Substitutions in a minibinder for a Bacillales universal stress protein

The binder covers a patch of a Bacillales universal stress protein made up of the target's last beta strand, the helix and loops that precede it, and the nearby N-terminus. This surface offers backbone groups for hydrogen bonding and a spread of hydrophobic side chains, with a lysine near one end of the strand and an arginine at the other.

Target sequence: MFTNILVAVDGSETSQKAVEWAKQTHEALPEAKITFVHVFQPFVPVIAGYPAAVIPQPQDVLSPEETPSYQAWAQFEDKSRVAYRNILGGAAEEICNEAEAKECDLIVVGSVGHGLVSSVLLGSVSAKVLHHAKCSVLIVR

Starting sequence of the 63-residue minibinder: MHLPYGYIFSEDEKHLVIFLDGDVLVLIKVRNRREGERAVREHGAEPREGEFEEEADEVFKHL

In silico complex, binder last:
């Protein structure tokens, strides 16, 4: 069914469930390609009530091995159909842009992100992805 | 492998939500109801339409 799958990851529990779904799908669909994407949010300090232009701070930049996208990718023994990417920007925007640029037929997101309670059905990132995506969206709770 | 066990069409029948294992849902764009029903049947189960109306409405309001 799906052949080019983007999985958004942020290290949260629902993100880990999305990775588990991806591992099962990788086994079940031998021609499916899976790309794990992590989006780094830029830091936007507010000074005297005004947002300032921001460059990511060194303490906010993870080494590749520390990113959730790399860690998901590293779990696969066969990496021939699996990749990872790290992107700086707004999470939903970059997820949808990457999916369109790569012609993905599925975006996989967790229903809520890091730090949210599981009682909400959709967090802000998943809701925005549903609104803007041009392909099918799978939500893992 | 996940089997579908519920599905709901949007009012204009251009979108379909399929519920898998209770913790997973898929939103699919479809040209018509027949295409959507074919997609549901291709999972090899006989899921029931309409069981998850509140969850589906939450998804559809973001479209």
């Amino acid at each position: 069914m799906f052949t080019n799958i983007l999985v958004a990851v942020d290290g949260s529990e629902t993100s880990q469930k999305a990775v588990e779904w991806a591992k099962q799908t990788h086994e079940a669909l031998p021609e499916a390609k899976i790309t794990f994407v992590h989006v780094f949010q830029p830091f936007v300090p507010v000074i005297a009530g005004y947002p300032a232009a921001v460059i990511p701070q060194p303490q906010d930049v993870l080494s590749p091995e520390e990113t959730p996208s790399y860690q998901a990718w590293a779990q696969f023994e066969d990496k021939s159909r699996v990749a990872y990417r790290n992107i700086l920007g707004g999470a939903a925007e970059e997820i949808c842009n990457e999916a369109e640029a790569k012609e993905c037929d599925l975006i996989v997101v967790g229903s809520v992100g890091h730090g949210l309670v599981s009682s909400v059905l959709l967090g802000s990132v998943s809701a925005k992805v549903l609104h803007h995506a041009k392909c099918s969206v799978l939500i893992v709770r | 492998m996940h089997l579908p066990y519920g599905y709901i069409f949007s009012e204009d029948e251009k979108h379909l939500v399929i519920f898998l294992d209770g913790d997973v849902l898929v939103l699919i764009k479809v040209r018509n109801r027949r295409e959507g029903e074919r997609a549901v049947r291709e999972h090899g189960a006989e899921p029931r339409e309409g069981e998850f109306e509140e969850e589906a409405d939450e998804v559809f309001k973001h479209l």

All structures and binding changes here are computed rather than measured, the changes reflecting how a model rates each variant's interface. In the starting design, the binder's third strand pairs with the target strand containing V137 and I139, its second helix lies against target L121, L122, A127 and L130, and its first helix reaches target M1. Each step modifies the best design so far, called the reference, and is compared with it.

The first step is L27E, in the binder's third strand, where the leucine rests against target L130 and forms a backbone hydrogen bond with target V137. The variant is predicted to bind worse and is set aside. It has no reliable modelled placement, so its contacts are unknown. One possibility is that the starting interface cannot absorb the cost of a charge beside a hydrophobic residue.

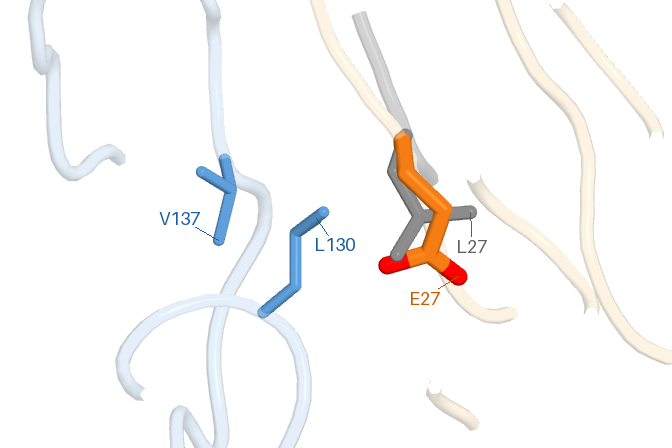
L27E, overlaid on the reference's pose near target L130 and V137, with the old side chain in gray, the new one in orange and target residues in blue. Here and below, any dashes link polar atoms that lie close in one sampled model; the description keeps to bonds found in a majority of the models.

Next come R31K, in a binder loop, and A39V, in the first helix. Neither original residue makes lasting contact with the target. Predicted binding is essentially unchanged, and the reference stays. The replacements make no lasting contact either, which probably explains why these conservative changes matter so little.

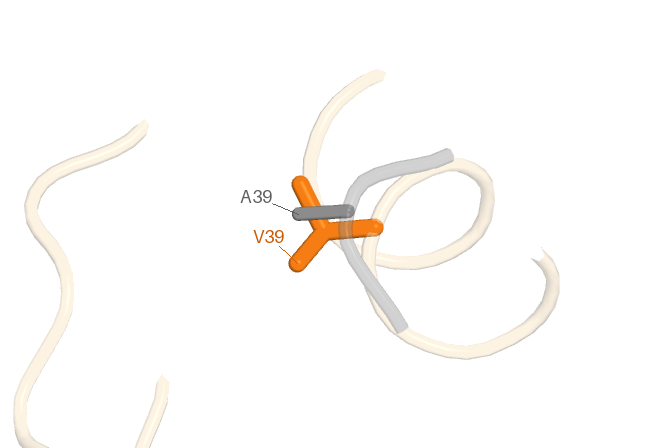
A39V, with no target residue near enough to be drawn.

E58F and H62Y put aromatic residues on the second helix. Binder E58 lies against target L121, while H62 touches target L122 and A127 and hydrogen-bonds through its backbone to target H131. Together the substitutions are predicted to diminish binding, and neither is kept. The complex is too uncertain to supply contacts, though two large rings may be hard to fit on this helix face.

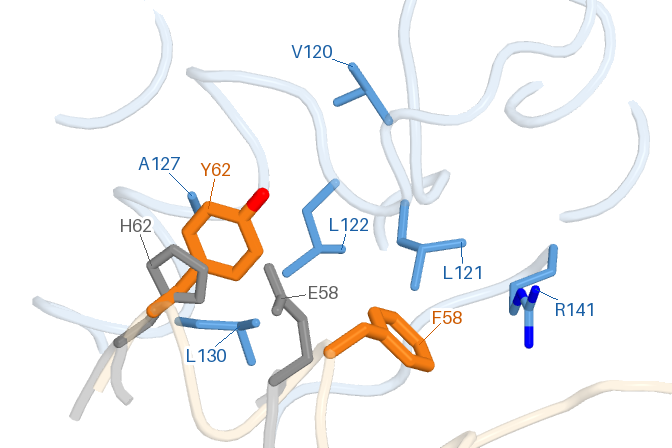
H62Y and E58F, with target V120, L121, L122, A127, L130 and R141.

The following step pairs H62Y with L63T. The histidine sits against target L122 and A127, and the binder's terminal leucine only grazes target L130 and H131. Predicted binding stays about level, so the starting design remains the reference. Y62 preserves the histidine's contacts and adds a hydrogen bond between its backbone and that of target H131, while T63 has no steady partner. Tyrosine thus seems tolerable here, which suggests that the previous loss involved F58, alone or in combination.

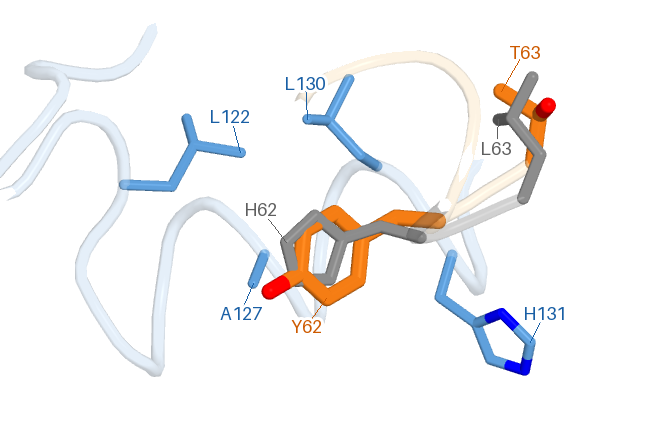
H62Y and L63T, with target L122, A127, L130 and H131.

H62S and L63N place small polar residues at the same two positions, replacing the ring against target L122 and A127 and the leucine near target L130. Predicted binding is reduced, and the pair is dropped. No dependable binding arrangement emerges. Serine may be too small to cover the surface that histidine and tyrosine both reach, although the asparagine could also contribute.

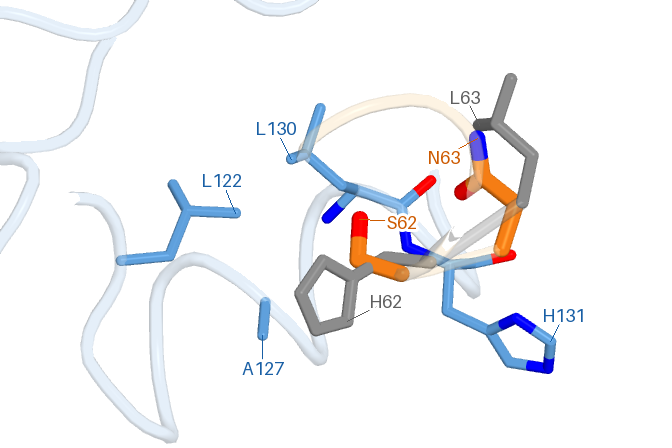
H62S and L63N, overlaid on the reference's pose near target L122, A127, L130 and H131.

I28F, in the third strand, comes with A39I, in the first helix. Binder I28 just brushes target S136, and A39 has no regular target partner. This design is predicted to bind better and becomes the reference. F28 now packs against target F2, and binder L63 settles onto target L130, while I39 stays out of contact. The meeting of two aromatic rings is a plausible cause, but I39 could also help by altering the binder's own packing.

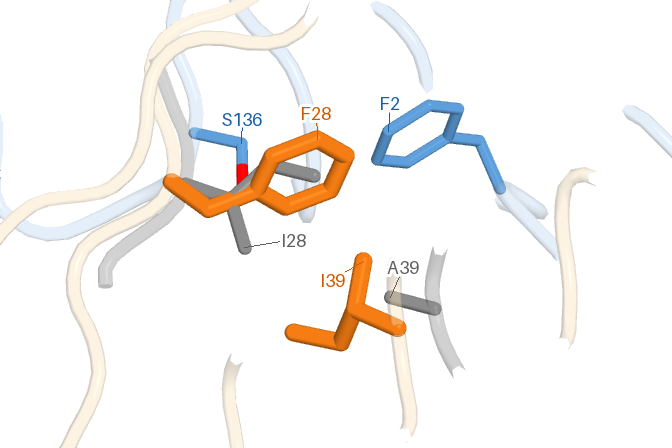
I28F and A39I, with target F2 and S136.

E55D shortens an acidic side chain in the second helix, where the glutamate makes only glancing contact with target L121 and R141. Predicted binding is improved, and the substitution is carried forward. D55 forms a salt bridge with target R141. Because the charge is the same, the gain probably comes from geometry: aspartate has one less methylene and may hold its carboxylate more steadily beside the arginine.

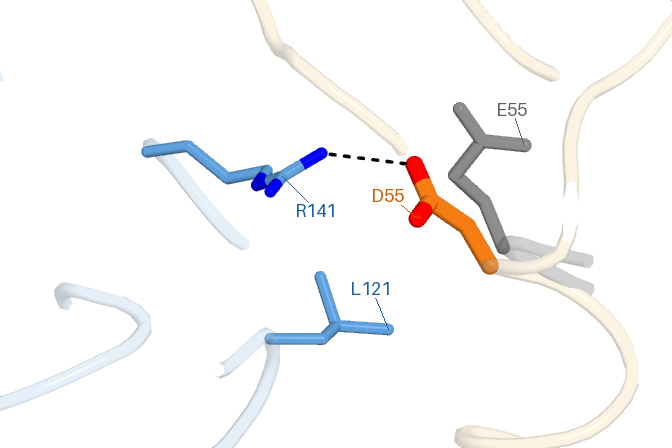
E55D, with target L121 and R141.

The next step combines K29M and L63D. Binder K29, in the third strand, hydrogen-bonds to the backbone of target A133, and L63 leans on target L130. The variant is predicted to bind far worse and is discarded. Its position on the target cannot be assigned reliably. Methionine cannot donate lysine's side-chain hydrogen bond, and aspartate puts a charge where there was hydrophobic packing, so either or both could be responsible.

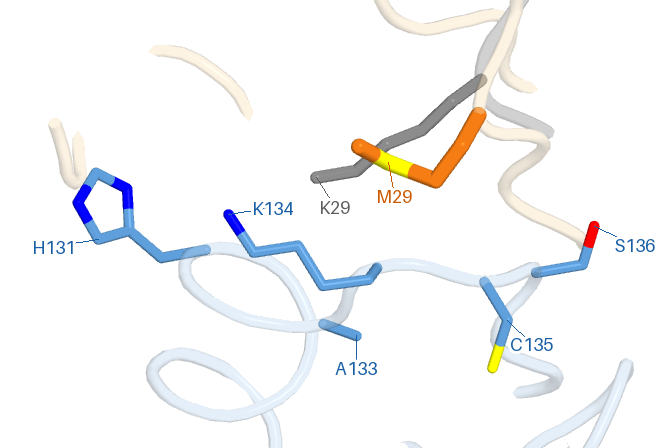
K29M, with target H131, A133, K134, C135 and S136.

V26I adds one carbon to a third-strand residue that sits against target L138. It is predicted to boost binding and joins the reference. I26 keeps that contact and also reaches target F2. Nearby, binder K29 gains packing against target K134, and F28 loses contact with target S136. Isoleucine retains the beta-branched shape that suits a strand, and its extra reach likely fills this hydrophobic patch more completely.

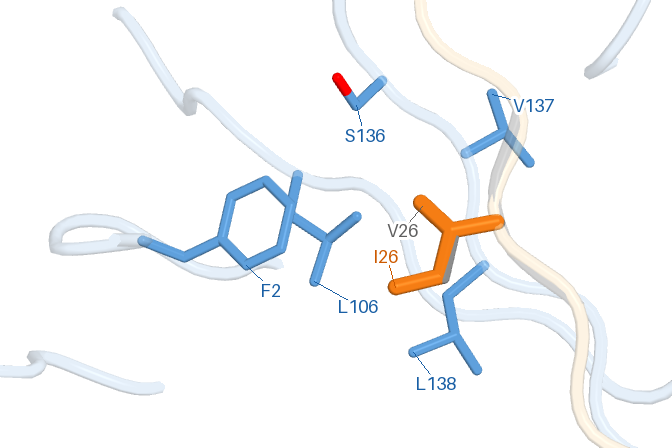
V26I, with target F2, L106, S136, V137 and L138.

L27E is now tried alongside F52Y. Binder L27 still touches target L130 and pairs with the backbone of V137, while F52, in the second helix, has no stable target contact. Predicted binding is improved, and both substitutions are adopted. E27 retains the leucine's contacts, and Y52 remains off the interface. Binder K29 gains a hydrogen bond to the backbone of target C135, and D55 packs against target L121. Glutamate's methylene groups can supply some nonpolar contact, but the contrast with the first step could arise from Y52 or from the substitutions accumulated since.

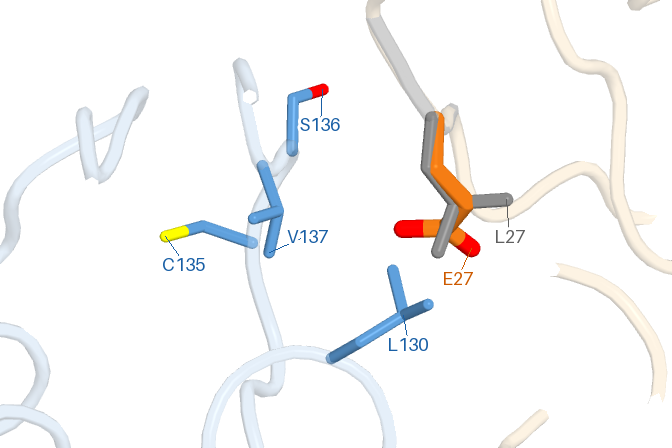
L27E, with target L130, C135, S136 and V137.

H43F exchanges one ring for another in the first helix, where the histidine rests on target M1. Predicted binding is sharply reduced, so the reference keeps H43. The phenylalanine finds no steady target contact, and binder E58 loses its packing against target L122, though F28 regains target S136. Changes this widely separated hint that the binder sits a little differently, but they do not clearly explain so large a loss.

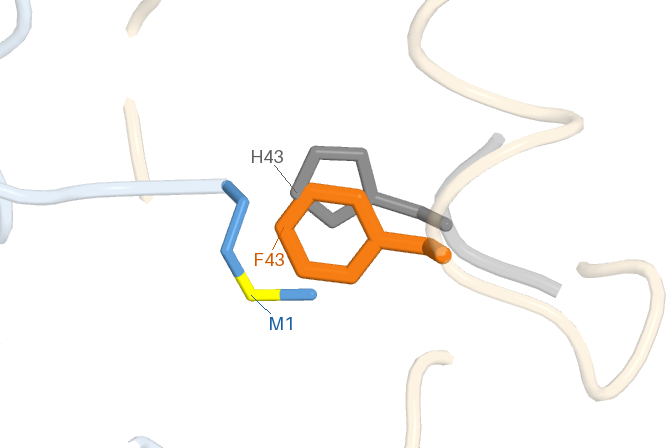
H43F, with target M1.

E27L restores the strand leucine, and H62I accompanies it in the second helix. Binder E27 contacts target L130 and V137, and H62 contacts target L122, A127 and H131. The pair is predicted to bind worse and is not retained. L27 keeps the glutamate's contacts, and I62 extends its packing to target L130 and H131, but binder K29 loses its hydrogen bond to target C135. That loss may outweigh the added packing, a reminder that touching more residues need not improve a prediction.

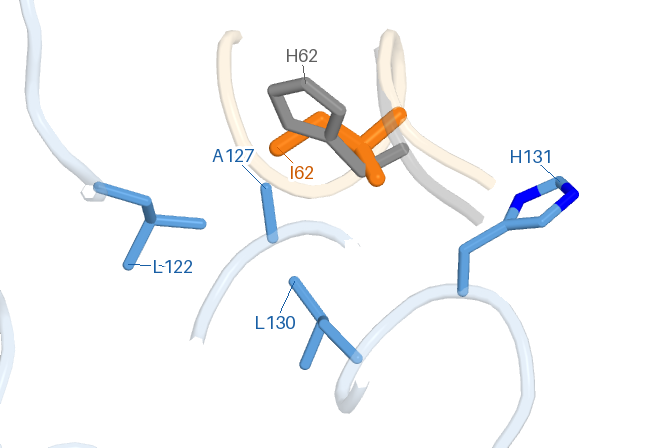
H62I, with target L122, A127, L130 and H131.

L25M and D55T follow. Binder L25 meets target I139 through both its side chain and its backbone, while D55 touches target L121 and forms the salt bridge with R141. These substitutions are predicted to diminish binding, and the reference stands. M25 keeps the backbone hydrogen bond but loses the packing, and T55 keeps L121 but loses the salt bridge. Either loss could account for the result, since methionine is more flexible than leucine and threonine carries no charge.

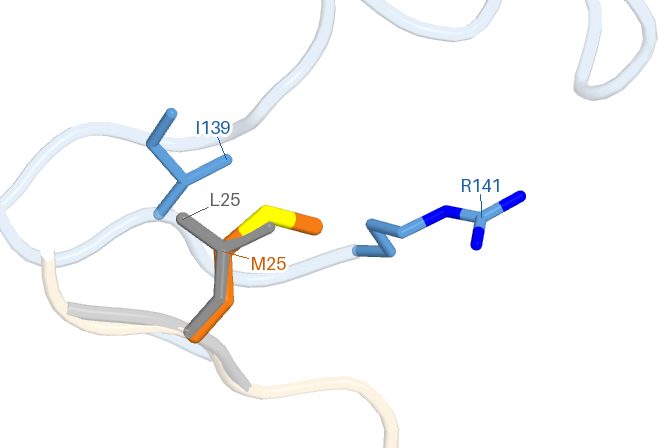
L25M, with target I139 and R141.

The next variant carries E27L, K29L and D55Y. In the reference, E27 contacts target L130 and V137, K29 lies against target K134 and C135 and hydrogen-bonds to the backbones of A133 and C135, and D55 engages target L121 and R141. Predicted binding is greatly reduced, and all three are dropped. L27 holds the same contacts, L29 packs without the hydrogen bonds, and Y55 touches target L121, L122 and R141 without a salt bridge. Binder H43 also loses target M1, and H62 loses target L122. Packing seems a poor replacement for these polar interactions, although the individual effects cannot be separated.

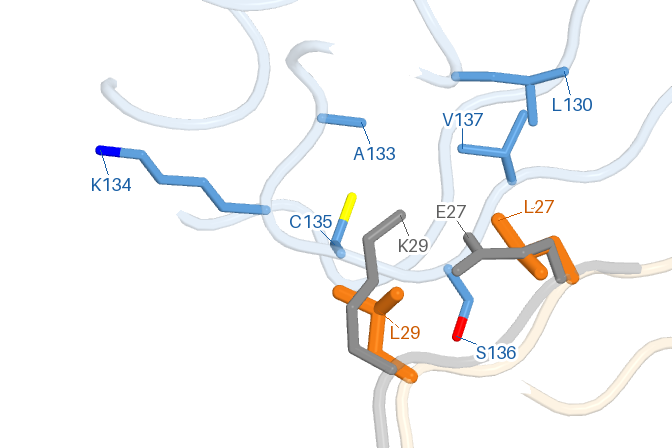
K29L and E27L, with target L130, A133, K134, C135, S136 and V137.

Y5P and G22P introduce prolines into binder loops, together with H43F in the first helix. Neither Y5 nor G22 has a persistent target contact, and H43 rests on target M1. The combination is predicted to bind better and becomes the reference. The backbone of P22 hydrogen-bonds to target R141, while P5 and F43 make no steady contact. Proline restricts backbone motion and may hold a loop in a useful shape. Since H43F alone was strongly unfavorable in the same background, one or both prolines appear to offset or alter its effect.

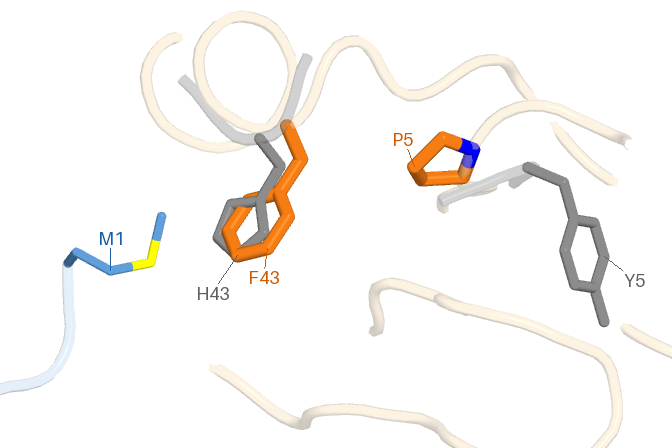
H43F and Y5P, with target M1.

N32D and G50D add negative charges at two binder loop positions that do not engage the target. Predicted binding is about the same, and they are left out. Neither aspartate finds a target partner, consistent with the neutral result. Binder E42 and F43 both come to lie against target M1, but this brings no evident benefit.

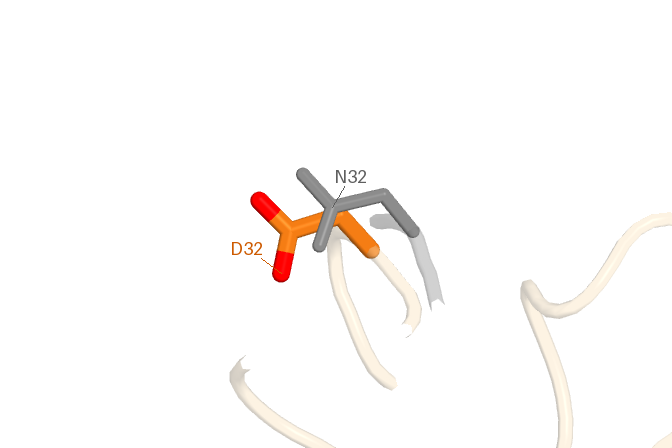
N32D, with no target residue near enough to be drawn.

D57E and K61R preserve the charges at two second-helix positions, neither of which has a lasting target contact. They are predicted to boost binding and are carried forward. E57 and R61 also stay off the target, while binder F43 gains packing against target M1. That contact appeared in the previous step without a gain, so the contacts do not explain this result. An effect on the helix itself is possible, as glutamate generally favors helices more than aspartate does.

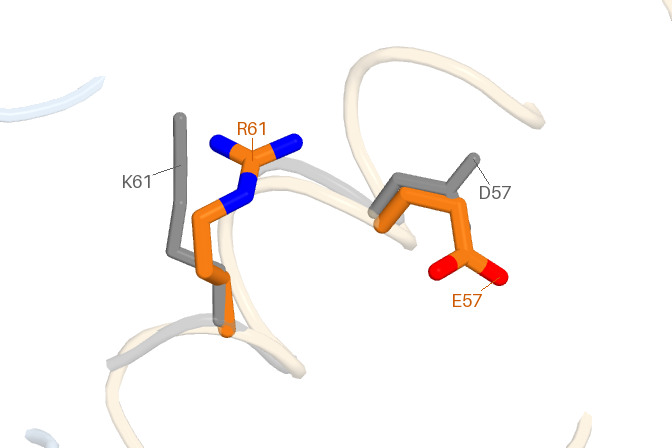
D57E and K61R, with no target residue near enough to be drawn.

L25P places a proline in the third strand, where the leucine now packs against target L121 and I139 and shares a backbone hydrogen bond with I139. The variant is predicted to bind far worse and is rejected. No trustworthy arrangement of the complex is found. Proline lacks a backbone amide hydrogen and fits poorly within a beta strand, so it probably disrupts the strand pairing as well as removing the leucine's packing.

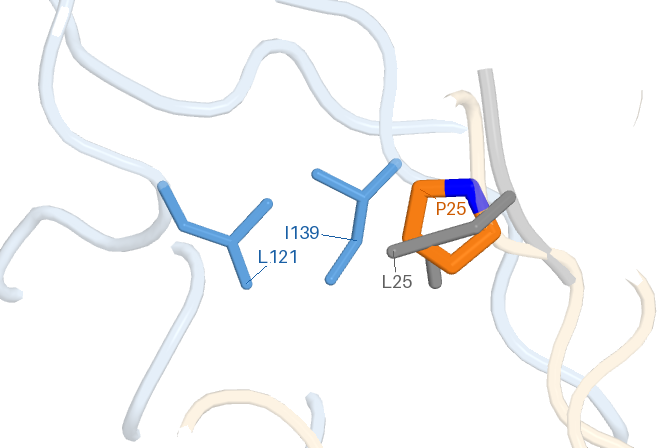
L25P, overlaid on the reference's pose near target L121 and I139.

The best design overall is the reference established by D57E and K61R, which also carries Y5P, G22P, V26I, L27E, I28F, A39I, H43F, F52Y and E55D. It is predicted to bind far better than the starting design, and its interface is modelled with confidence.

Final sequence: MHLPPGYIFSEDEKHLVIFLDPDVLIEFKVRNRREGERIVREFGAEPREGEYEEDAEEVFRHL

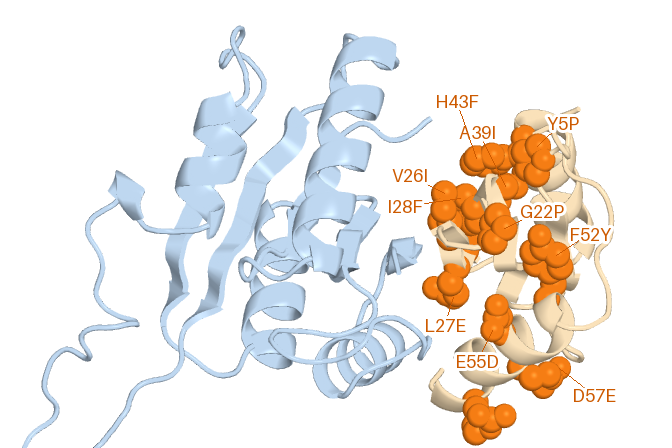
The whole final complex, with the target in pale blue, the binder in pale orange and the side chains that differ from the start as orange spheres.

Against this target, the predictions favor a binder strand that pairs with the target's last strand, with backbone hydrogen bonds from binder positions 23, 25 and 27 to target R141, I139 and V137. Hydrophobic side chains accompany that pairing: valine at 24 against target L138, leucine at 25 against L121 and I139, isoleucine at 26 against F2 and L138, and phenylalanine at 28 against F2. Polar partners are favored at both ends, with lysine at 29 bonding to the target backbone around C135 and aspartate at 55 pairing with target R141. Binder E58, V59, H62 and L63 cover the patch formed by target L121, L122, A127 and L130, and a ring, histidine or perhaps tyrosine, appears to suit position 62.

The predictions argue against proline in the pairing strand, although it can be accommodated in loops. They also disfavor variants that give up the polar interactions at 29 or 55, even where packing remains, though that evidence comes from combined substitutions. Glutamate at 27 and phenylalanine at 43 each reduce predicted binding when tried alone, yet both belong to the best design, so they are favored only in the company of other changes.